Binder design against a Flavobacteriales cytidylate kinase

The target is cytidylate kinase from Flavobacteriales, an enzyme that phosphorylates cytidine monophosphate. The sequence used may represent one domain of the protein.

Target sequence: MKTKITLSGEVASGKSTIGRLLAEKLNYDFVSLGTIIRARAQQEGIHITEFQKRCKENVSIDKEIDAEFGSFCNEKDQLVVDYRMGFRFVRNALHVYLKISEEDALERLKAANRPDENFETVRERNESFKSQFLNAYQIDYTDECHYDLVINVIN

The site combines a helix bearing Ile18, Leu21, Leu22, Lys25 and Leu26 with neighbouring strands bearing Ile5, Leu94, Leu149 and Ile151, and is bordered by both chain ends. A 68-residue minibinder lays two helices across it.

Starting binder: MSDEEEEEWKQMLKPLLLAFLEILKEEKKKGNKKLAKILYNIVEKLSKKMSPEDIEEVLKQIEEEEKQ

A model of the two together, with the target as the first chain:
């Protein structure tokens, strides 16, 4: 039996929200790549958006973080893992993709009243993640072949 | 993907369906209509990958838990 679940998806797909609820019901731990990224930004004394910009400019930072977080996940069981590239780096897991349209994603972001610190539009953010992983690994993370389950998330 | 890999991950479907059905029930009770709709779509997708026997097993377990 698989002992972990990875959640991937586009901007506003609900990875964190669904992941936390799922972990609670399964009595699994919830872990997120975002936690590692925030810790790295805090360690360097910079805002998370500046750290993410540095990652786009230097692919070796992304590869270090993926190696670190992948190793952390692979030493454990009973995890729900919020991680876009989890299908690549997390073993012994069910890989789930939460697919959302740009229209539904925008509606959720507006409803959440998120004052994201100058976050790009939904499309720009989605293209940014896609090109980040294409640049680092030559992998299109949105390709459904990577996942055991693809779920259309509809408002 | 081998047949053994496909069969192994399917063992996760019953606990996943149970978990999402319970989450759906709770979020509907809270009046969170948007999240409940998302959860309903997840439940529908999962159930399409399951046998009627496995689905019935999950539904019986929920009914038993509600009687406590």
């Amino acid at each position: 039996m698989k002992t972990k679940i990875t959640l991937s998806g586009e901007v506003a797909s609900g990875k964190s929200t669904i992941g936390r609820l799922l972990a609670e019901k399964l009595n699994y731990d919830f872990v997120s790549l975002g936690t590692i990224i925030r810790a790295r930004a805090q360690q360097e004394g910079i805002h998370i958006t500046e750290f993410q910009k540095r990652c786009k400019e230097n692919v070796s930072i992304d590869k270090e973080i993926d190696a670190e977080f992948g190793s952390f996940c692979n030493e454990k069981d009973q995890l729900v893992v919020d991680y876009r590239m989890g299908f690549r780096f997390v073993r012994n897991a069910l890989h789930v993709y939460l697919k959302i349209s740009e229209e539904d994603a925008l509606e959720r972001l507006k409803a959440a009243n998120r004052p994201d610190e100058n976050f790009e539009t939904v499309r720009e953010r989605n293209e940014s993640f896609k090109s980040q992983f294409l640049n680092a690994y030559q992998i299109d993370y949105t390709d459904e072949c990577h996942y055991d389950l693809v779920i259309n998330v509809i408002n | 993907m081998s047949d053994e890999e496909e069969e192994e991950w399917k063992q996760m479907l019953k606990p996943l369906l149970l978990a999402f059905l319970e989450i759906l029930k709770e979020e509907k009770k809270k009046g969170n209509k948007k999240l409940a709709k998302i959860l309903y779509n997840i439940v529908e997708k999962l159930s399409k990958k399951m046998s009627p026997e496995d689905i019935e097993e999950v539904l019986k377990q929920i009914e038993e838990e509600e009687k406590q």

All structures and outcomes here are computed, and none has been checked by experiment. Each mutant carries replacements in the binder and is compared with the parent, meaning the best design so far.

In the Leu46Tyr/Lys49Val mutant, the predicted association with the target is far weaker than in the parent. Both original residues, on the binder's second helix, rest against target Leu149, and the mutant has no reliable pose. Tyrosine may be too bulky or valine too short, but their effects cannot be separated.

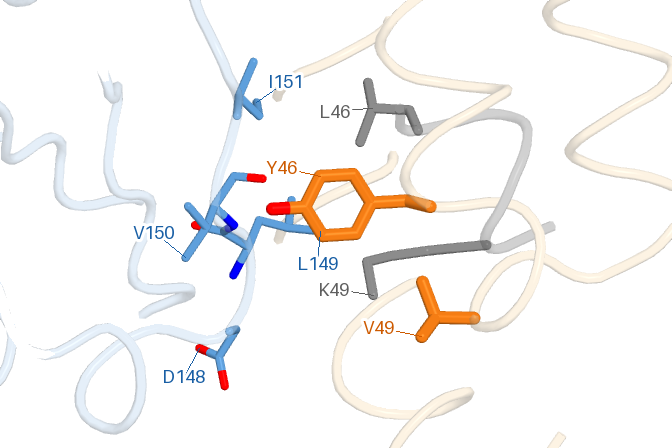
Leu46Tyr/Lys49Val laid onto the parent's pose near target Leu149 and Ile151, with old side chains gray, new ones orange and target residues blue. In every panel, a dashed line is a polar contact in that particular model; the text follows the consensus of the predictions, so the two can differ.

The Lys37Leu mutant is predicted to bind about as well as the parent. Lys37, on the second helix, hydrogen-bonds to the backbone of the target's terminal Asn155, whereas leucine only grazes Ile154 and Asn155. That hydrogen bond appears to be worth little.

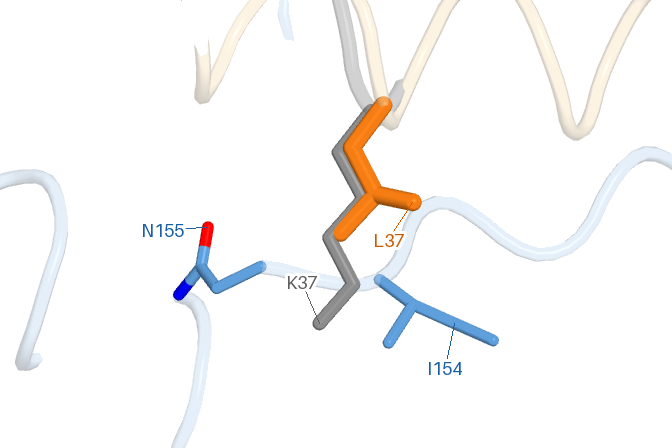
Lys37Leu beside target Ile154 and Asn155.

Introduce Glu27Ile/Leu35Phe and the result is a large decline in predicted binding. Glu27, on the first helix, brushes target Leu21, and isoleucine makes no lasting contact. On the second helix, Leu35 only skims target Thr17 and Leu21, while phenylalanine packs against both and Ile18. Binder Ile42 meanwhile loses Ile18, so the ring may disturb its neighbours, although either replacement could be responsible.

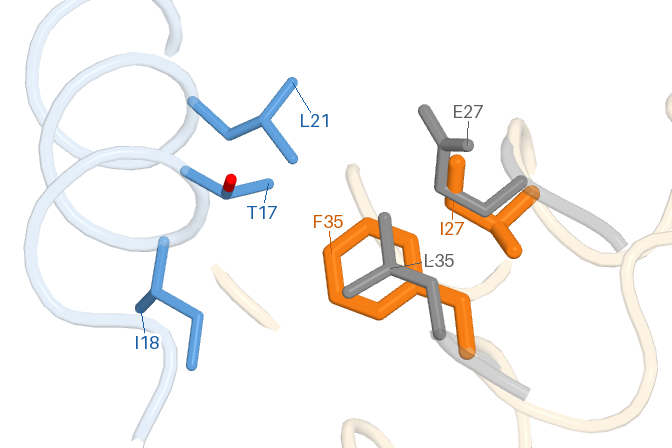
Glu27Ile/Leu35Phe near target Thr17, Ile18 and Leu21.

With Gln11Trp, the modelled complex weakens. Gln11, on the first helix, hardly reaches target Met1, while tryptophan lies against Met1 and Lys2. The added contact does not explain the decline.

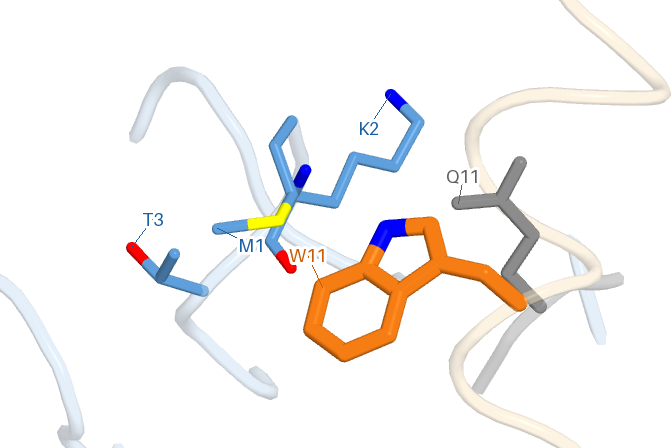
Gln11Trp beside target Met1 and Lys2.

In the Ile42Asp mutant, the computed interaction is much weaker than in the parent. Ile42, on the second helix, spans target Ile18 and Ile151, and with aspartate no dependable pose emerges. Burying a charge between hydrocarbon side chains is probably too costly.

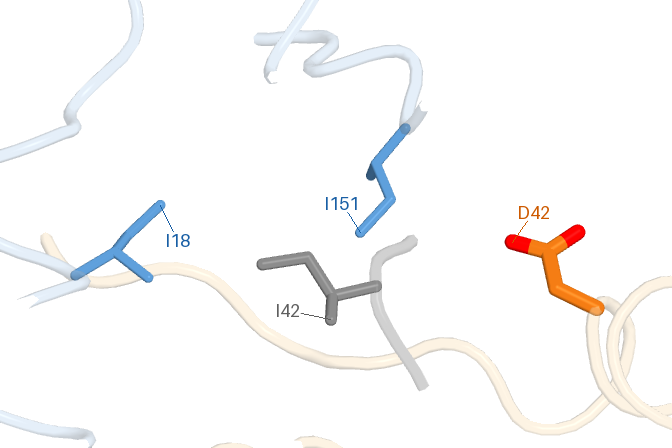
Ile42Asp laid onto the parent's pose near target Ile18 and Ile151.

The Leu35Trp mutant is predicted to be a far weaker binder than the parent. Where leucine made only glancing contact, tryptophan presses on target Thr17 and Ile18, and binder Ile42 again loses Ile18. This single replacement strengthens the suspicion that a large ring at position 35 disrupts the fit.

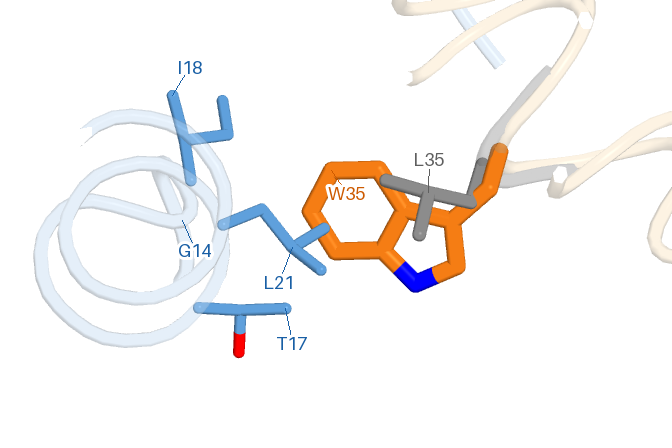
Leu35Trp near target Thr17, Ile18 and Leu21.

Introducing Phe20Gln/Glu26Ile brings a steep decline in predicted binding. On the first helix, Phe20 covers target Ile18 and Leu22, and Glu26 forms a salt bridge with target Lys25. The mutant gives up both the ring and the charge, and cannot be placed with confidence. Either loss could account for this.

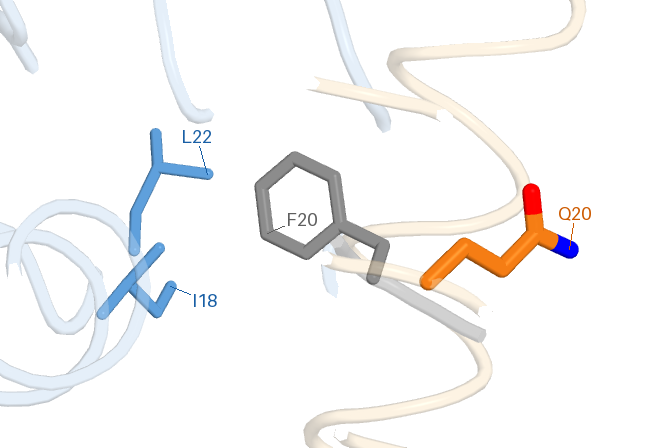
Phe20Gln near target Ile18 and Leu22.

With Lys37Glu, the modelled complex stays about as stable as before. Glutamate loses lysine's hydrogen bond and scarcely meets target Asn155. Tolerance of a reversed charge suggests that this position contributes little.

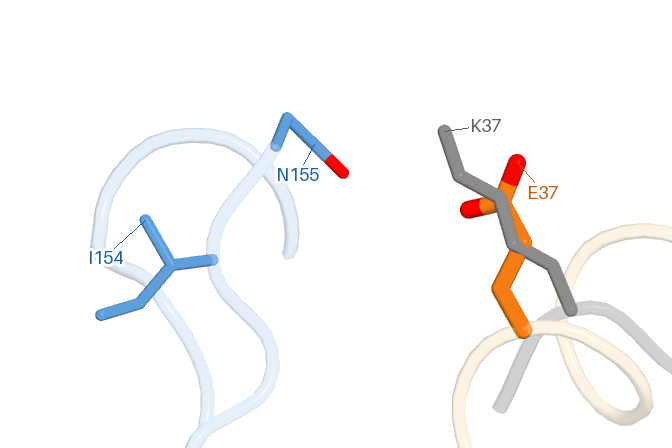
Lys37Glu beside target Ile154 and Asn155.

In the Met1Asn/Leu46Phe mutant, the predicted hold on the target is weaker than in the parent. Binder position 1 makes no sustained contact in either form. Phenylalanine keeps leucine's contact with target Leu149, and binder Ile23 gains Leu22, but binder Ile38 and Ile42 lose Val153 and Ile18, respectively. The ring is the likelier cause, perhaps by nudging the second helix, though it is not tested alone.

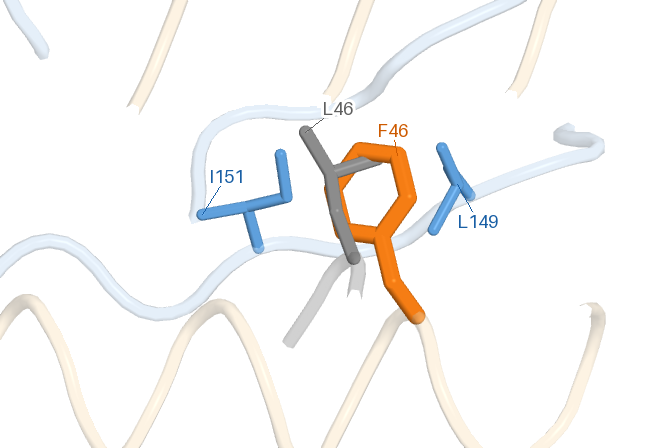
Leu46Phe beside target Leu149 and Ile151.

The Ile42Val mutant is expected to bind more weakly than the parent. Valine, one carbon smaller, keeps target Ile151 but no longer reaches Ile18. Hydrophobic character alone seems insufficient here, and reach probably matters too.

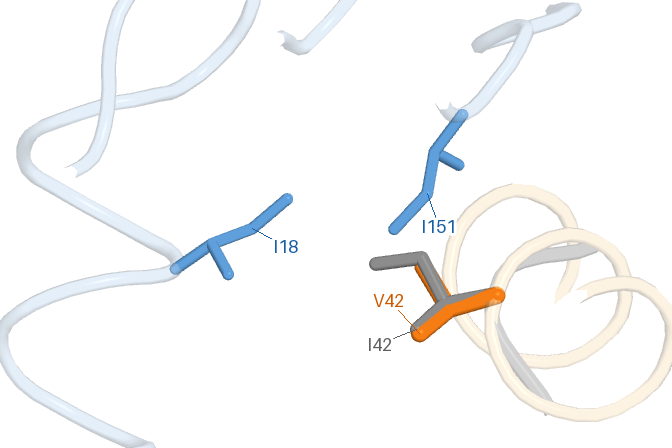
Ile42Val near target Ile18 and Ile151.

Introduce Lys37Tyr and there is no real shift in predicted binding. Tyrosine trades lysine's hydrogen bond for packing on target Ile154 and Asn155. Very different side chains thus fare alike, possibly because the target's chain end offers little firm support.

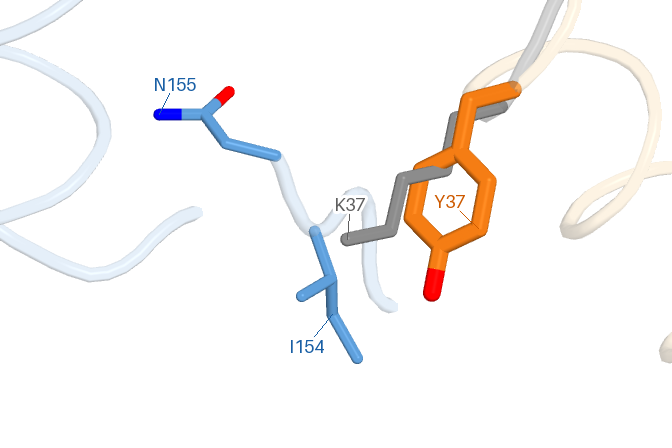
Lys37Tyr beside target Ile154 and Asn155.

With Met12Arg/Pro15Ile, the modelled complex holds about as well as before. On the first helix, methionine's packing against target Met1, Lys2 and Ile5 gives way to arginine's hydrogen bonds with Thr3 and the backbone of Asn92. Pro15 only brushes target Leu26, while isoleucine settles on Met1. The gains may simply offset the losses.

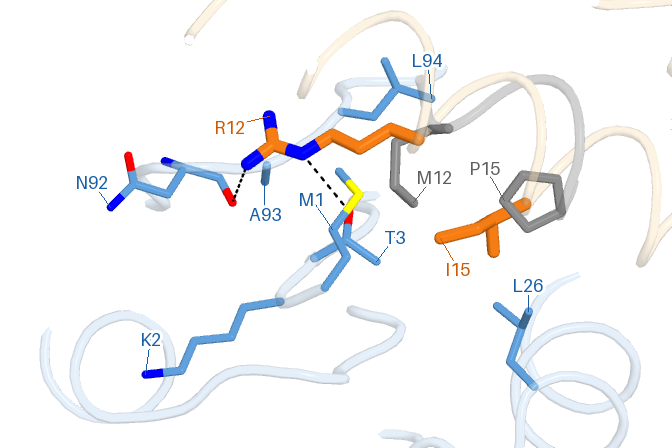
Met12Arg/Pro15Ile near target Met1, Lys2, Thr3, Leu26 and Asn92.

In the Pro15Gly mutant, the predicted interaction is about as strong as in the parent. Glycine, like proline, hardly contacts target Leu26. Binder Met12, Ala19 and Leu35 pick up contacts without evident benefit, and the proline seems dispensable.

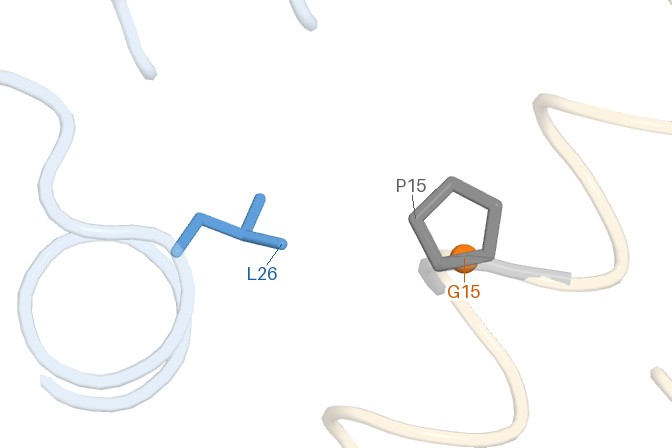
Pro15Gly near target Leu26.

The Leu39Phe mutant is predicted to be a stronger binder than the parent. Leu39, on the second helix, has no persistent target contact, whereas phenylalanine reaches target Ile18 and Leu21, plausibly filling a hydrophobic gap. Binder Phe20 and Ile42 both give up Ile18, and Ile38 loses target Val153. In exchange, Phe20 gains target Ile151, and binder Asn41 hydrogen-bonds to the backbone of Ile154. Losing the contact between Ile42 and Ile18 thus seems acceptable when a well-placed ring takes over. This mutant becomes the parent.

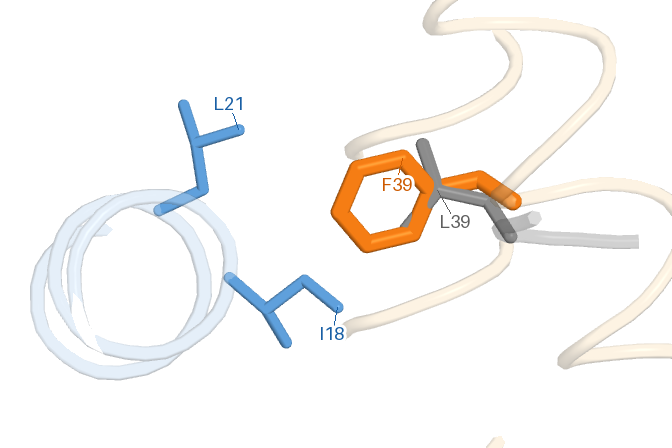
Leu39Phe against target Ile18 and Leu21.

Adding Leu46Thr produces a large drop in predicted binding. The short, polar threonine almost loses target Leu149, which leucine covers. Binder Phe20 also loses target Ile151, and Asn41 loses its hydrogen bond. A new salt bridge from binder Lys34 to target Glu107 does not compensate, suggesting that Leu46 helps seat the whole binder.

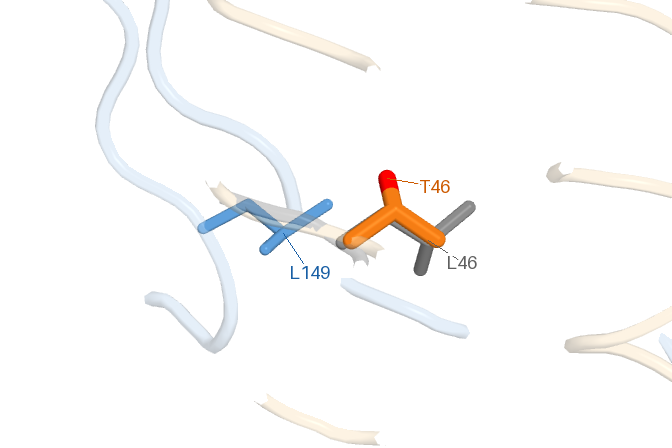
Leu46Thr near target Leu149, with the old binder laid onto the new pose.

With Leu35Met/Leu46Thr, the modelled complex weakens greatly. Methionine packs on target Leu21, which leucine only skims, but threonine again falls short of Leu149, and the same Phe20 and Asn41 contacts vanish. Leu46Thr alone causes a large decline, so we learn only that methionine does not rescue it.

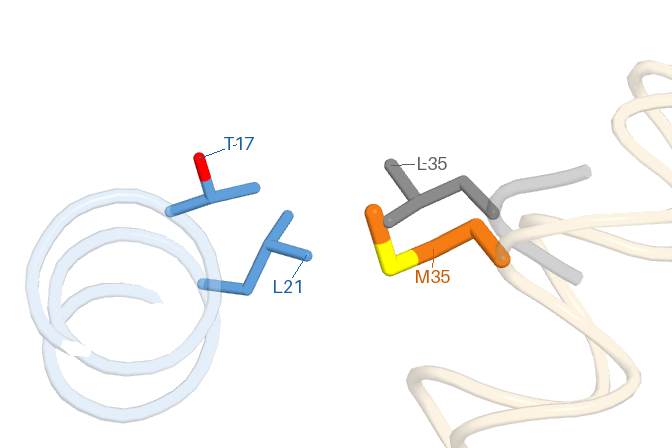
Leu35Met near target Thr17 and Leu21.

In the Leu13Asp/Ile23Val mutant, the predicted association is far weaker than in the parent. Both positions lie on the first helix. Valine keeps isoleucine's contacts with target Leu21 and Lys25, aspartate loses leucine's faint contact with Leu149, and binder Phe20 slips off Ile151. A charge near the hydrophobic patch may be the problem, but the smaller valine cannot be ruled out.

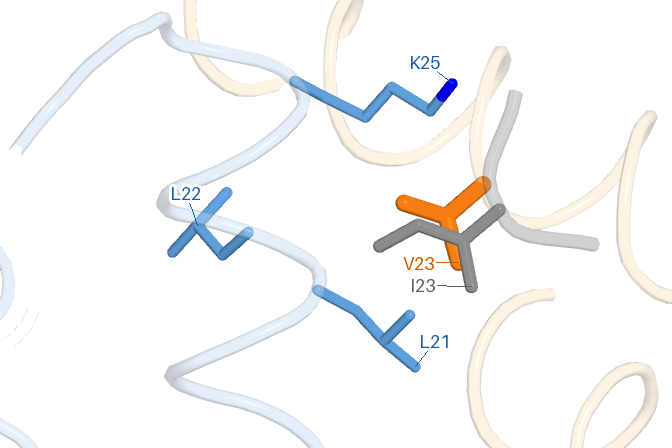
Ile23Val near target Leu21, Leu22 and Lys25.

The Ile42Leu/Lys45Gln mutant is predicted to bind more strongly than the parent. Leucine keeps target Ile151 and releases Val153, which binder Ile38 picks up. Lys45, on the second helix, only grazes target Asn152 and Ile154, whereas glutamine hydrogen-bonds to both the backbone and side chain of Asn152. Binder Asn41 loses its bond to Ile154. An amide suits a strand's exposed polar groups, though neither replacement can be credited alone. Both are kept.

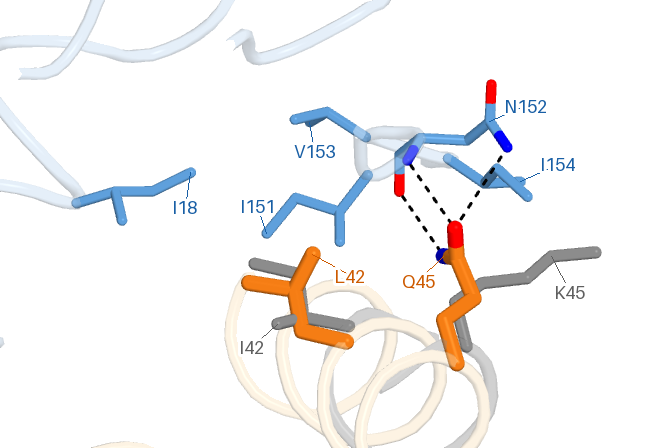
Ile42Leu/Lys45Gln beside target Ile151, Asn152 and Val153.

The best design overall is Leu39Phe/Ile42Leu/Lys45Gln, with a confidently modelled interface and far better predicted binding than the starting design.

Final binder: MSDEEEEEWKQMLKPLLLAFLEILKEEKKKGNKKLAKIFYNLVEQLSKKMSPEDIEEVLKQIEEEEKQ

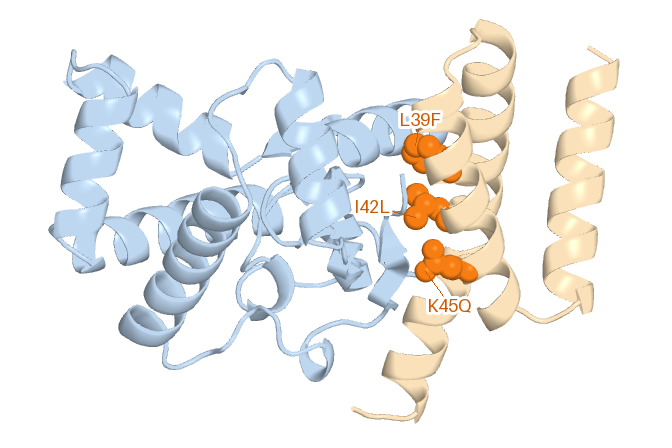
The final complex, with the target pale blue, the binder pale orange and the side chains that differ from the start as orange spheres.

For this target, the predictions favor a closely fitted hydrophobic core. On the binder's second helix, that means phenylalanine at 39 against target Ile18 and Leu21, isoleucine or leucine at 42 against Ile151, and leucine at 46 against Leu149. Glutamine at 45, tested only together with Leu42, adds hydrogen bonds to target Asn152. On the first helix, the best design retains Trp9, Leu16, Phe20 and Ile23 as hydrophobic contacts and Glu26 opposite target Lys25, although their separate contributions are untested. Binder positions 15 and 37 tolerate varied side chains.

The predictions disfavor aspartate or valine at 42, threonine at 46, and tryptophan at 11 or 35. Evidence from paired replacements also argues, less firmly, against phenylalanine at 35, aromatic rings at 46, and polar residues at 13 or 20. Added bulk appears useful only where there is a hydrophobic gap for it to fill.